A protein surface crowded with carboxylates is an awkward thing to bind. Its glutamates and aspartates are comfortable in water, and a binder that covers them has to replace that water with suitable partners. The site considered here, on the transcriptional regulator MraZ from Eubacteriales, added a complication: lysines and a few hydrophobic side chains lay alongside the acids.

The target sequence: MLGGEYRHTLDPKNRIFTPAKLRDELGSTFCVAKSLRDKCLKVFSLAGWEAYLAPLREQNRKLQDQVFRILNSTSAQVTPDAQGRILLTQELVDYAEIEKNAVVVGCGDYAEIWSEENYEKMKSETDMADILRQLEELGL

The starting binder, a 113-residue nanobody: DVQLQASGGGSVQAGGSLRLSCVASQNPSSFNQAGWYRQVPGSQRERVALINDRRINYAGSVEGRFTISRDNAKNSIYLQMNNLKPEDSAVYYCRASTFLSYWGQGTQVTVSS

Computed backbone of the complex, before any changes:
């Protein structure tokens, strides 16, 4: 289960540290993809990536082909180097709008990589009172 | 179908200026991001300048010399390049994106010492 918030920098070669605790859960090779909802990256173990795509395999073939093409063209498999850094493609870095400062956050079944600016904006726009109300309705 | 056409490249002496233009088939404000990239043979494309609704980012090597802008009325994205150096010589590509990226044809910039 992926958790924690970690602040790191993207180096000039587009490499970023992956926290060791997250790497233990993600495995030796894992997937980095564009988030569909936010200007950030999602990070999946290979098994987590398969689970994420599983509902798509129940859809008609035309939808599967279209979505798989889009997802393949916008994701990358990465292997951390000896220092625990992963190389992000320029396309992924630009999508997430990462200049230098980044936040890596565990989100349970996946992790996310955000630019620091977009992460802080997302947090400032979060209505915690509404979230807590919804959690109470769920018995949490 | 998104189409981008880049132009404005050419040859110039060091210290000179060029203005690159990229005409989009859609209004540039419809894209989440737009930018200029450059590539020399044998290397990966590198980001030169990126513009979105919140900010403009420049590569450190061009900061203070290059300016990216948009003109919604002309569906255009511009790169004003001042104080050009030989190391700025490259093929320049414009890019626009929503979830997917769209690229223009390259335009060659050559800076003589």
């Amino acid at each position: 289960m992926l958790g924690g918030e970690y602040r790191h920098t993207l180096d000039p070669k587009n490499r970023i540290f992956t926290p060791a605790k997250l790497r233990d859960e993600l495995g030796s090779t894992f997937c980095v993809a564009k988030s569909l909802r936010d200007k950030c990256l999602k990070v999946f173990s290979l098994a987590g990536w398969e689970a994420y795509l599983a509902p798509l395999r129940e859809q008609n073939r035309k939808l599967q082909d279209q979505v798989f093409r889009i997802l393949n063209s916008t994701s990358a498999q990465v292997t951390p180097d000896a220092q625990g850094r992963i190389l992000l493609t320029q396309e992924l870095v630009d999508y997430a709008e990462i200049e230098k400062n980044a936040v890596v956050v565990g989100c349970g079944d996946y992790a996310e990589i955000w630019s620091e600016e977009n992460y802080e904006k997302m947090k400032s726009e979060t209505d915690m009172a509404d979230i807590l109300r919804q959690l109470e309705e769920l018995g949490l | 179908d998104v189409q981008l056409q880049a132009s404005g490249g050419g040859s110039v002496q060091a210290g000179g200026s060029l203005r690159l233009s990229c005409v989009a088939s859609q209004n540039p404000s419809s894209f989440n991001q737009a930018g200029w990239y450059r590539q020399v043979p044998g290397s990966q494309r590198e980001r030169v300048a990126l513009i979105n609704d919140r900010r403009i980012n420049y590569a450190g090597s061009v900061e203070g010399r290059f300016t990216i802008s948009r003109d919604n009325a002309k569906n255009s994205i511009y790169l004003q390049m001042n104080n050009l150096k030989p190391e700025d010589s490259a093929v320049y590509y414009c890019r626009a994106s929503t979830f997917l990226s769209y690229w223009g044809q390259g335009t060659q910039v050559t800076v003589s010492s």

Every structure and outcome below is a computational prediction, and none was measured in an assay. Residues are numbered sequentially along each chain, not by an antibody scheme.

In the starting model, the binder's Gln33, Tyr37 and Arg47 gathered around the target's Asp94, while CDR2 faced the target's Glu97, Glu99 and Glu117. In CDR3, Arg95 and Ser101 met the target's Glu91, and Phe99 rested among its Lys34, Leu36, Ile70, Thr74 and Tyr95. Each variant was built on the current lead, the best design up to that point, and compared with it.

Changing asparagine 52 to isoleucine, in CDR2, was predicted to favor binding. The asparagine had hydrogen-bonded to the target's Glu97, and the isoleucine packed against that residue instead. A glutamate has a nonpolar stem as well as a charged tip, and covering the stem may have been worth more than an exposed hydrogen bond. The binder's Leu50 also settled against the target's Asp94, though its Asp53 now sat near the like-charged Glu97. This variant became the current lead.

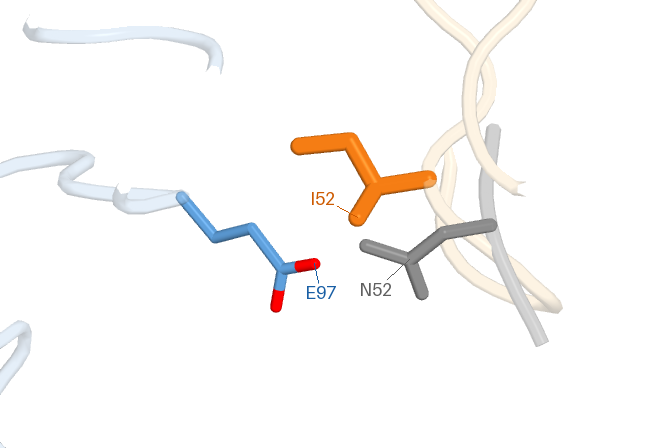
Asparagine 52 to isoleucine beside Glu97, with the old side chain in gray, the new one in orange and target residues in blue. These views use one predicted model apiece and draw its polar contacts as dashes; the discussion ignores those that don't recur across predictions.

Next came aspartate 53 to serine, also in CDR2, and the computed verdict was a loss. Removing a negative charge near the target's Glu97 looked sensible, but the serine found no lasting partner, and the salt bridge from the binder's Arg95 to the target's Glu91 disappeared. In this version of the loop, relieving the repulsion was evidently not enough.

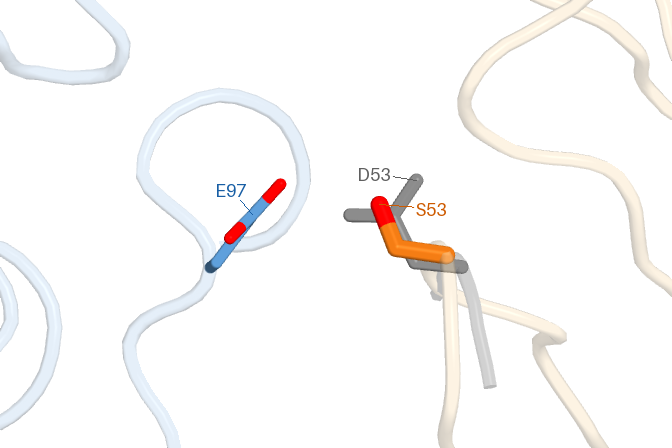
Aspartate 53 to serine, near the target's Glu97.

In the arginine 54 to leucine variant, the binder's modelled hold on the target was essentially unchanged. This CDR2 arginine had reached the target's Asn118 in the starting design, but it made no persistent contact in the current lead, and neither did the leucine. There was apparently little to lose, and the lead kept its arginine.

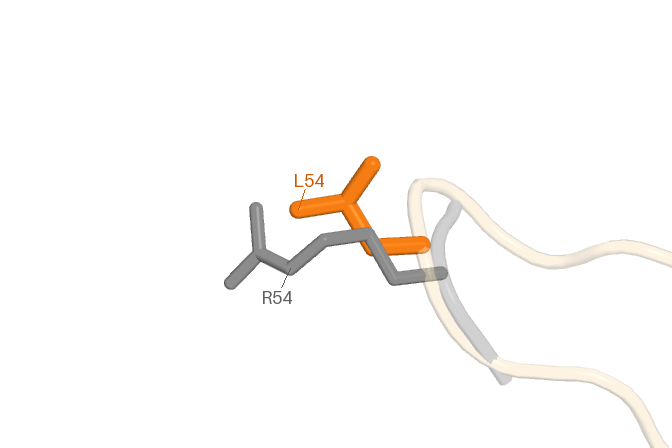
Arginine 54 to leucine, with no target residue close enough to be drawn.

With asparagine 57 changed to arginine, the predicted affinity held steady. At this CDR2 position the asparagine had only grazed the target's Glu99, whereas the arginine formed salt bridges with Glu99 and Glu117. Meanwhile the binder's Arg95 lost its bridge to the target's Glu91, so one gain may have cancelled another loss. The substitution was not kept.

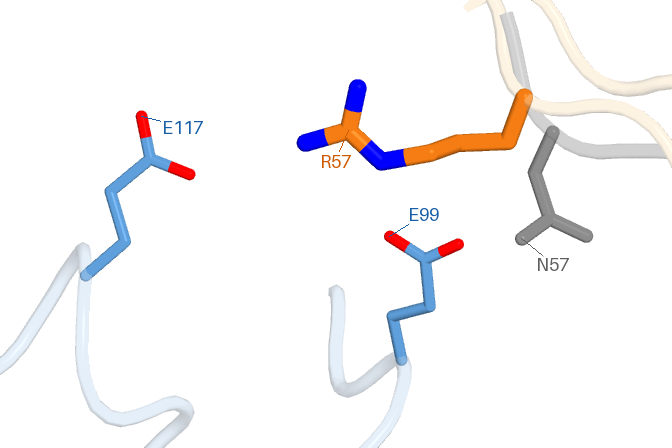
Asparagine 57 to arginine, with the target's Glu99 and Glu117.

The modelled interaction suffered when arginine 55, in the same loop, was changed to histidine. The arginine had formed salt bridges with the target's Glu97 and Glu117, while the histidine made no stable contact. Shorter and mostly uncharged at neutral pH, it probably lacked both the reach and the charge to serve this acidic cluster.

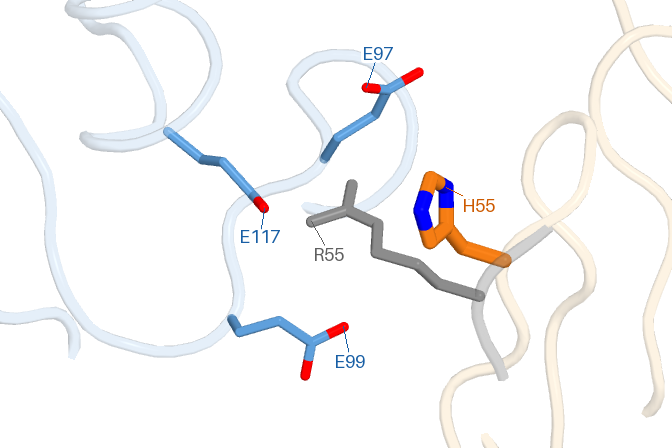
Arginine 55 to histidine, with the target's Glu97, Glu99 and Glu117.

Two CDR3 substitutions together, arginine 95 to lysine and serine 101 to leucine, were predicted to disfavor binding strongly. Both original residues had engaged the target's Glu91, by a salt bridge and a hydrogen bond respectively, and the variant could not be placed reliably on the target. Lysine keeps the charge without arginine's broad hydrogen-bonding head, and leucine has no hydroxyl to offer. Either or both could have been responsible.

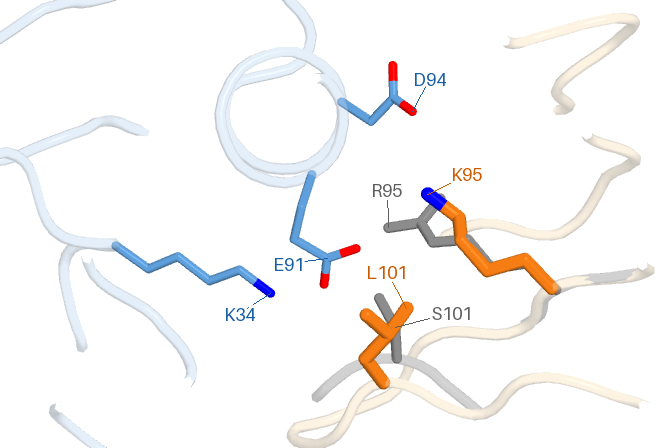
Arginine 95 to lysine and serine 101 to leucine, laid onto the lead's pose beside the target's Lys34, Glu91 and Asp94.

Arginine 55 to lysine was then paired with phenylalanine 99 to glutamine, for a large computed loss. No dependable binding arrangement emerged. The substitutions altered both the CDR2 partner of the target's Glu97 and Glu117 and the CDR3 ring that lay against its Leu36 and Tyr95. A polar amide seemed a poor stand-in for that ring, but its effect could not be separated from the lysine's.

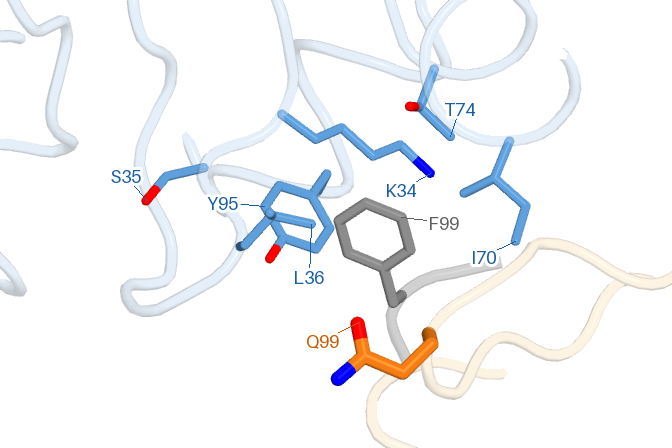
Phenylalanine 99 to glutamine, laid onto the lead's pose among the target's Lys34, Leu36, Ile70, Thr74 and Tyr95.

In the asparagine 57 to tyrosine variant, the predicted grip stayed about the same. The ring packed against the target's Glu99, which the asparagine had only brushed. With neither arginine nor tyrosine making a difference, position 57 looked like a tolerant edge of the interface, and the asparagine stayed.

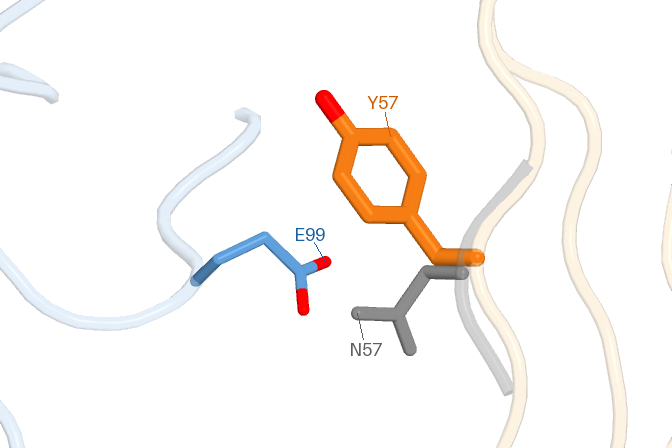
Asparagine 57 to tyrosine, beside the target's Glu99.

When the binder carried both isoleucine 52 to threonine and phenylalanine 99 to tryptophan, its expected affinity fell sharply. The isoleucine had covered the target's Glu97 and the phenylalanine had occupied the patch around its Leu36 and Tyr95, but the variant's position was too uncertain to assign contacts. Tryptophan may have been too bulky, or threonine too small and polar; the pair did not reveal which.

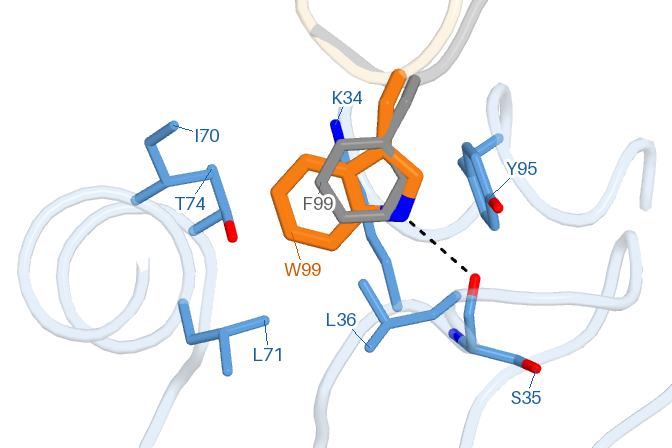
Phenylalanine 99 to tryptophan, with the target's Lys34, Leu36, Ile70, Leu71, Thr74 and Tyr95.

The computed interaction suffered badly from arginine 55 to glycine. The side chain that had bridged the target's Glu97 and Glu117 was gone, and the model no longer settled on a convincing complex. As with histidine, the likely trouble was that nothing else in the loop took over the arginine's job.

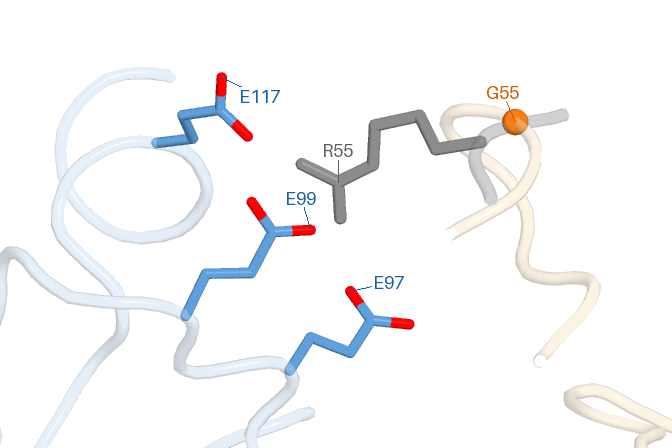
Arginine 55 to glycine, with the target's Glu97, Glu99 and Glu117.

Serine 101 to glycine, in CDR3, was predicted to work heavily against binding. The hydrogen bond to the target's Glu91 vanished, and the binder's Arg95 ended up near the target's Lys34, another positive charge. The effect was large for so small a side chain, suggesting that the serine also helped hold the loop in shape, which flexible glycine would do poorly.

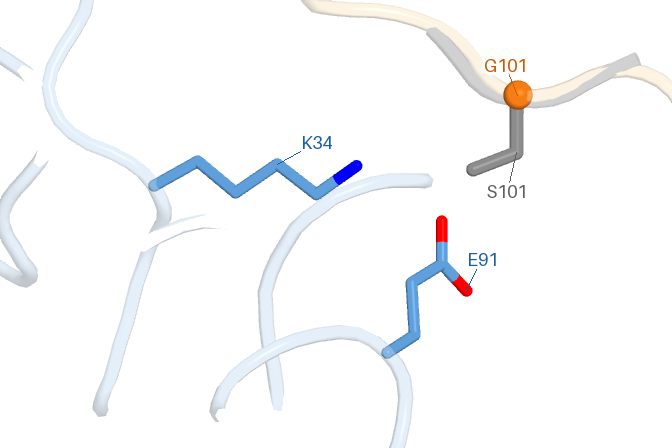
Serine 101 to glycine, with the target's Lys34 and Glu91.

For asparagine 32 to tyrosine, in CDR1, the predicted verdict was a loss. The asparagine had hydrogen-bonded to the target's Lys39. The tyrosine packed on Lys39 and Glu97 and hydrogen-bonded to the latter, but CDR3 seemed to pay for the extra bulk. The binder's Thr98 lost its backbone hydrogen bond to Lys39, and its Arg95 gave up the target's Glu91 and approached the like-charged Lys34.

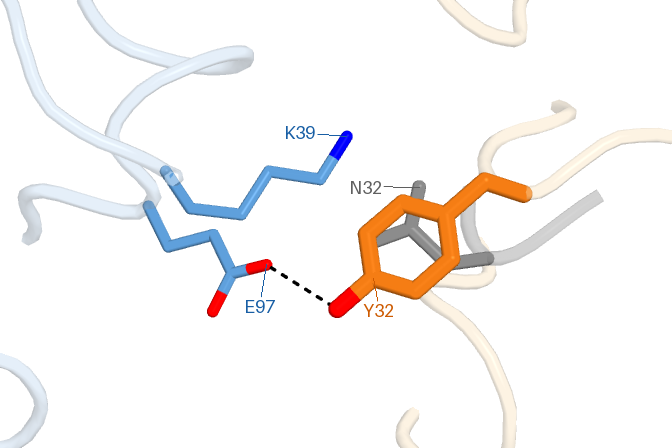
Asparagine 32 to tyrosine, with the target's Lys39 and Glu97.

In the threonine 98 to methionine variant, modelled binding was about as strong as before. This CDR3 residue hydrogen-bonded to the target's Lys39 through its backbone, and methionine did the same, which probably explains why the side chain mattered so little. The lead kept threonine.

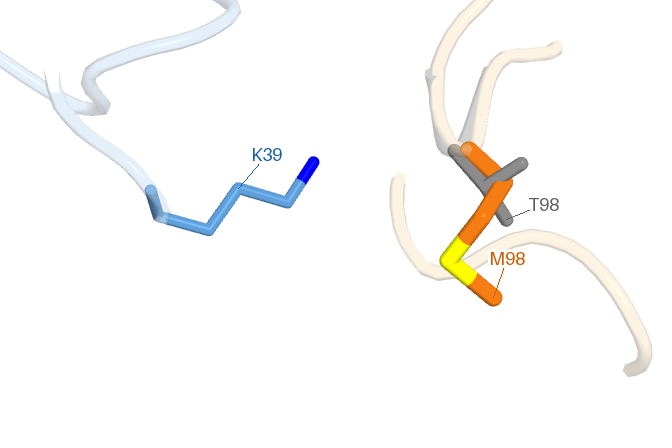
Threonine 98 to methionine, beside the target's Lys39.

With isoleucine 52 to arginine and arginine 55 to glycine together, the expected affinity stayed level with the current lead's. That was striking, given how poorly the glycine had fared alone. Gly55 made no lasting contact, but the new Arg52 packed on the target's Glu97 and formed a salt bridge with its Glu99. The binder's previously idle Arg54 also moved in, pairing with Glu97 and packing on Glu117. Other arginines had apparently filled the vacancy, though not well enough to replace the lead.

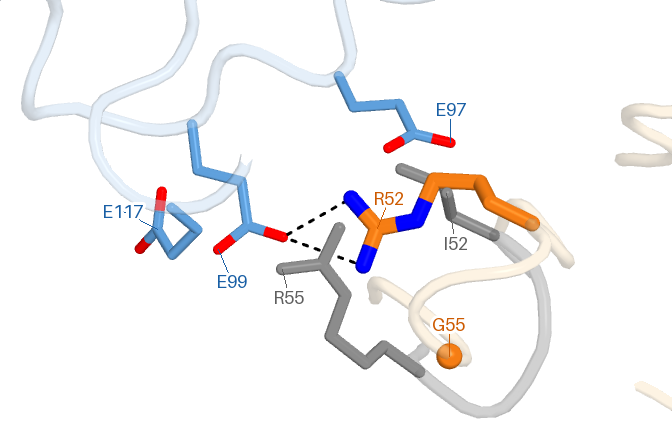
Isoleucine 52 to arginine and arginine 55 to glycine, with the target's Glu97, Glu99 and Glu117.

The predicted interaction suffered severely with phenylalanine 99 to glutamate. The ring had packed against the target's Lys34, Leu36, Thr74 and Tyr95, and without it no trustworthy complex was found. Despite the nearby lysine, this largely nonpolar patch was probably a costly place to bury a carboxylate. Here, position 99 alone accounted for the damage.

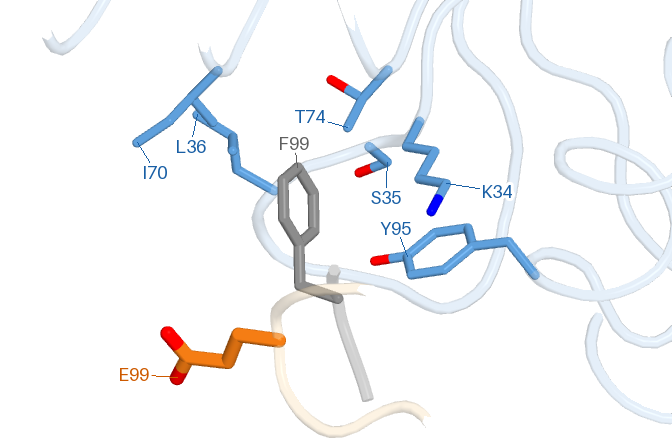
Phenylalanine 99 to glutamate, laid onto the lead's pose among the target's Lys34, Leu36, Ile70, Thr74 and Tyr95.

Combining aspartate 53 to serine with arginine 55 to glycine was predicted to favor binding, although each had been harmful alone. Where the aspartate had brought a like charge near the target's Glu97, the serine now hydrogen-bonded to it through both side chain and backbone. Gly55 surrendered the old salt bridges, but the binder's Arg54 formed its own with the target's Glu97 and Glu99 and hydrogen-bonded to the Glu97 backbone. Plausibly, glycine let the loop rearrange, while losing the aspartate let it approach the acids. The pair was carried forward in the new lead.

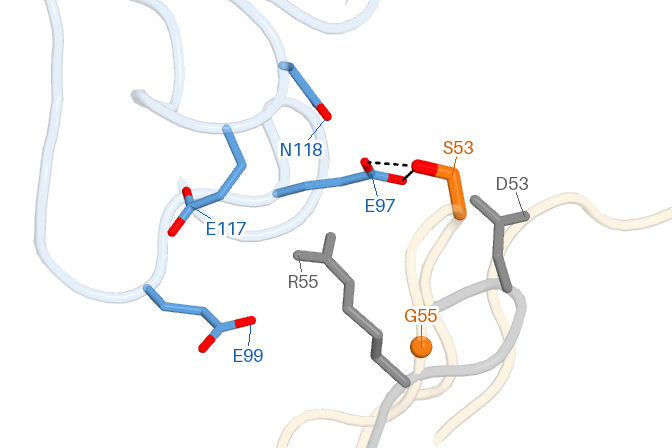
Aspartate 53 to serine and arginine 55 to glycine, with the target's Glu97, Glu99, Glu117 and Asn118.

Asparagine 32 to aspartate earned a computed gain. The CDR1 hydrogen bond to the target's Lys39 became a salt bridge, with the aspartate also packing against the lysine. Unlike tyrosine, aspartate is nearly the same shape as asparagine, so it presumably added the complementary charge without disturbing its neighbors. This variant became the lead.

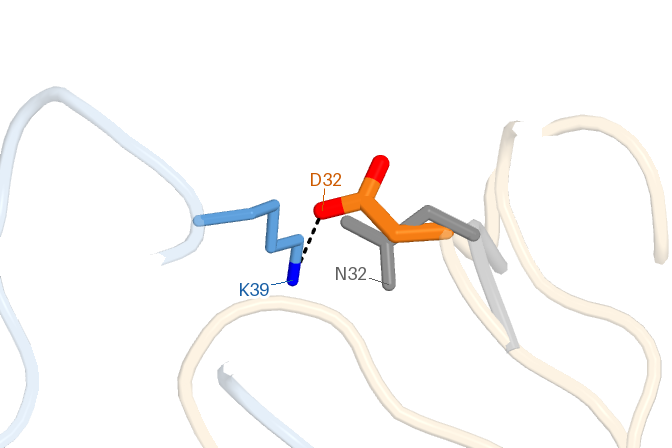
Asparagine 32 to aspartate, beside the target's Lys39.

That lead was the best design overall, predicted to bind far better than the starting nanobody and with a confidently modelled interface. It carried four substitutions: asparagine 32 to aspartate, asparagine 52 to isoleucine, aspartate 53 to serine and arginine 55 to glycine.

Its sequence: DVQLQASGGGSVQAGGSLRLSCVASQNPSSFDQAGWYRQVPGSQRERVALIISRGINYAGSVEGRFTISRDNAKNSIYLQMNNLKPEDSAVYYCRASTFLSYWGQGTQVTVSS

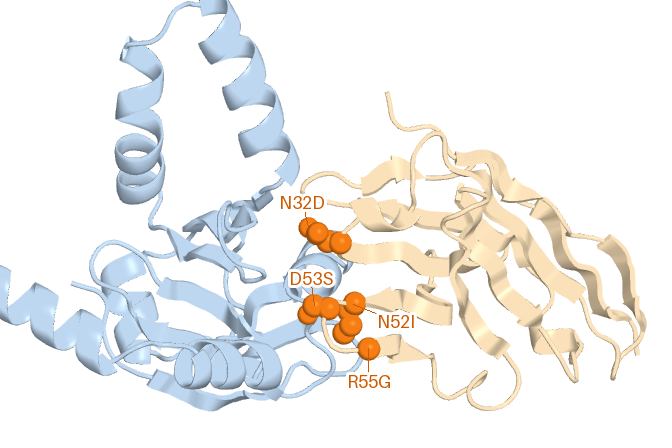
The final complex, with the target in pale blue, the binder in pale orange and the side chains that differ from the start as orange spheres.

For this target, the predictions favored charges matched to their local surroundings. The acidic cluster of Glu97, Glu99 and Glu117 wanted a well-placed arginine from CDR2. In the best design that was Arg54, which paired with those glutamates and hydrogen-bonded to the target's Ser115 and Asn118, supported by a nonpolar Ile52, a small hydrogen-bonding Ser53 and a flexible Gly55. The target's Lys39 preferred a compact acid at binder position 32.

Elsewhere, the models favored keeping the binder's Phe99 on the patch around the target's Leu36 and Tyr95, and its Arg95 and Ser101 on Glu91. The binder's Gln33, Tyr37 and Arg47 stayed around the target's Asp94, though they were never varied, and positions 57 and 98 tolerated the changes tried. The things to avoid were an acid at binder position 99, glycine at 101, a bulky ring at 32, and removing Arg55 without another arginine able to take over. Above all, the predictions favored treating CDR2 as a unit, since substitutions that hurt separately helped together.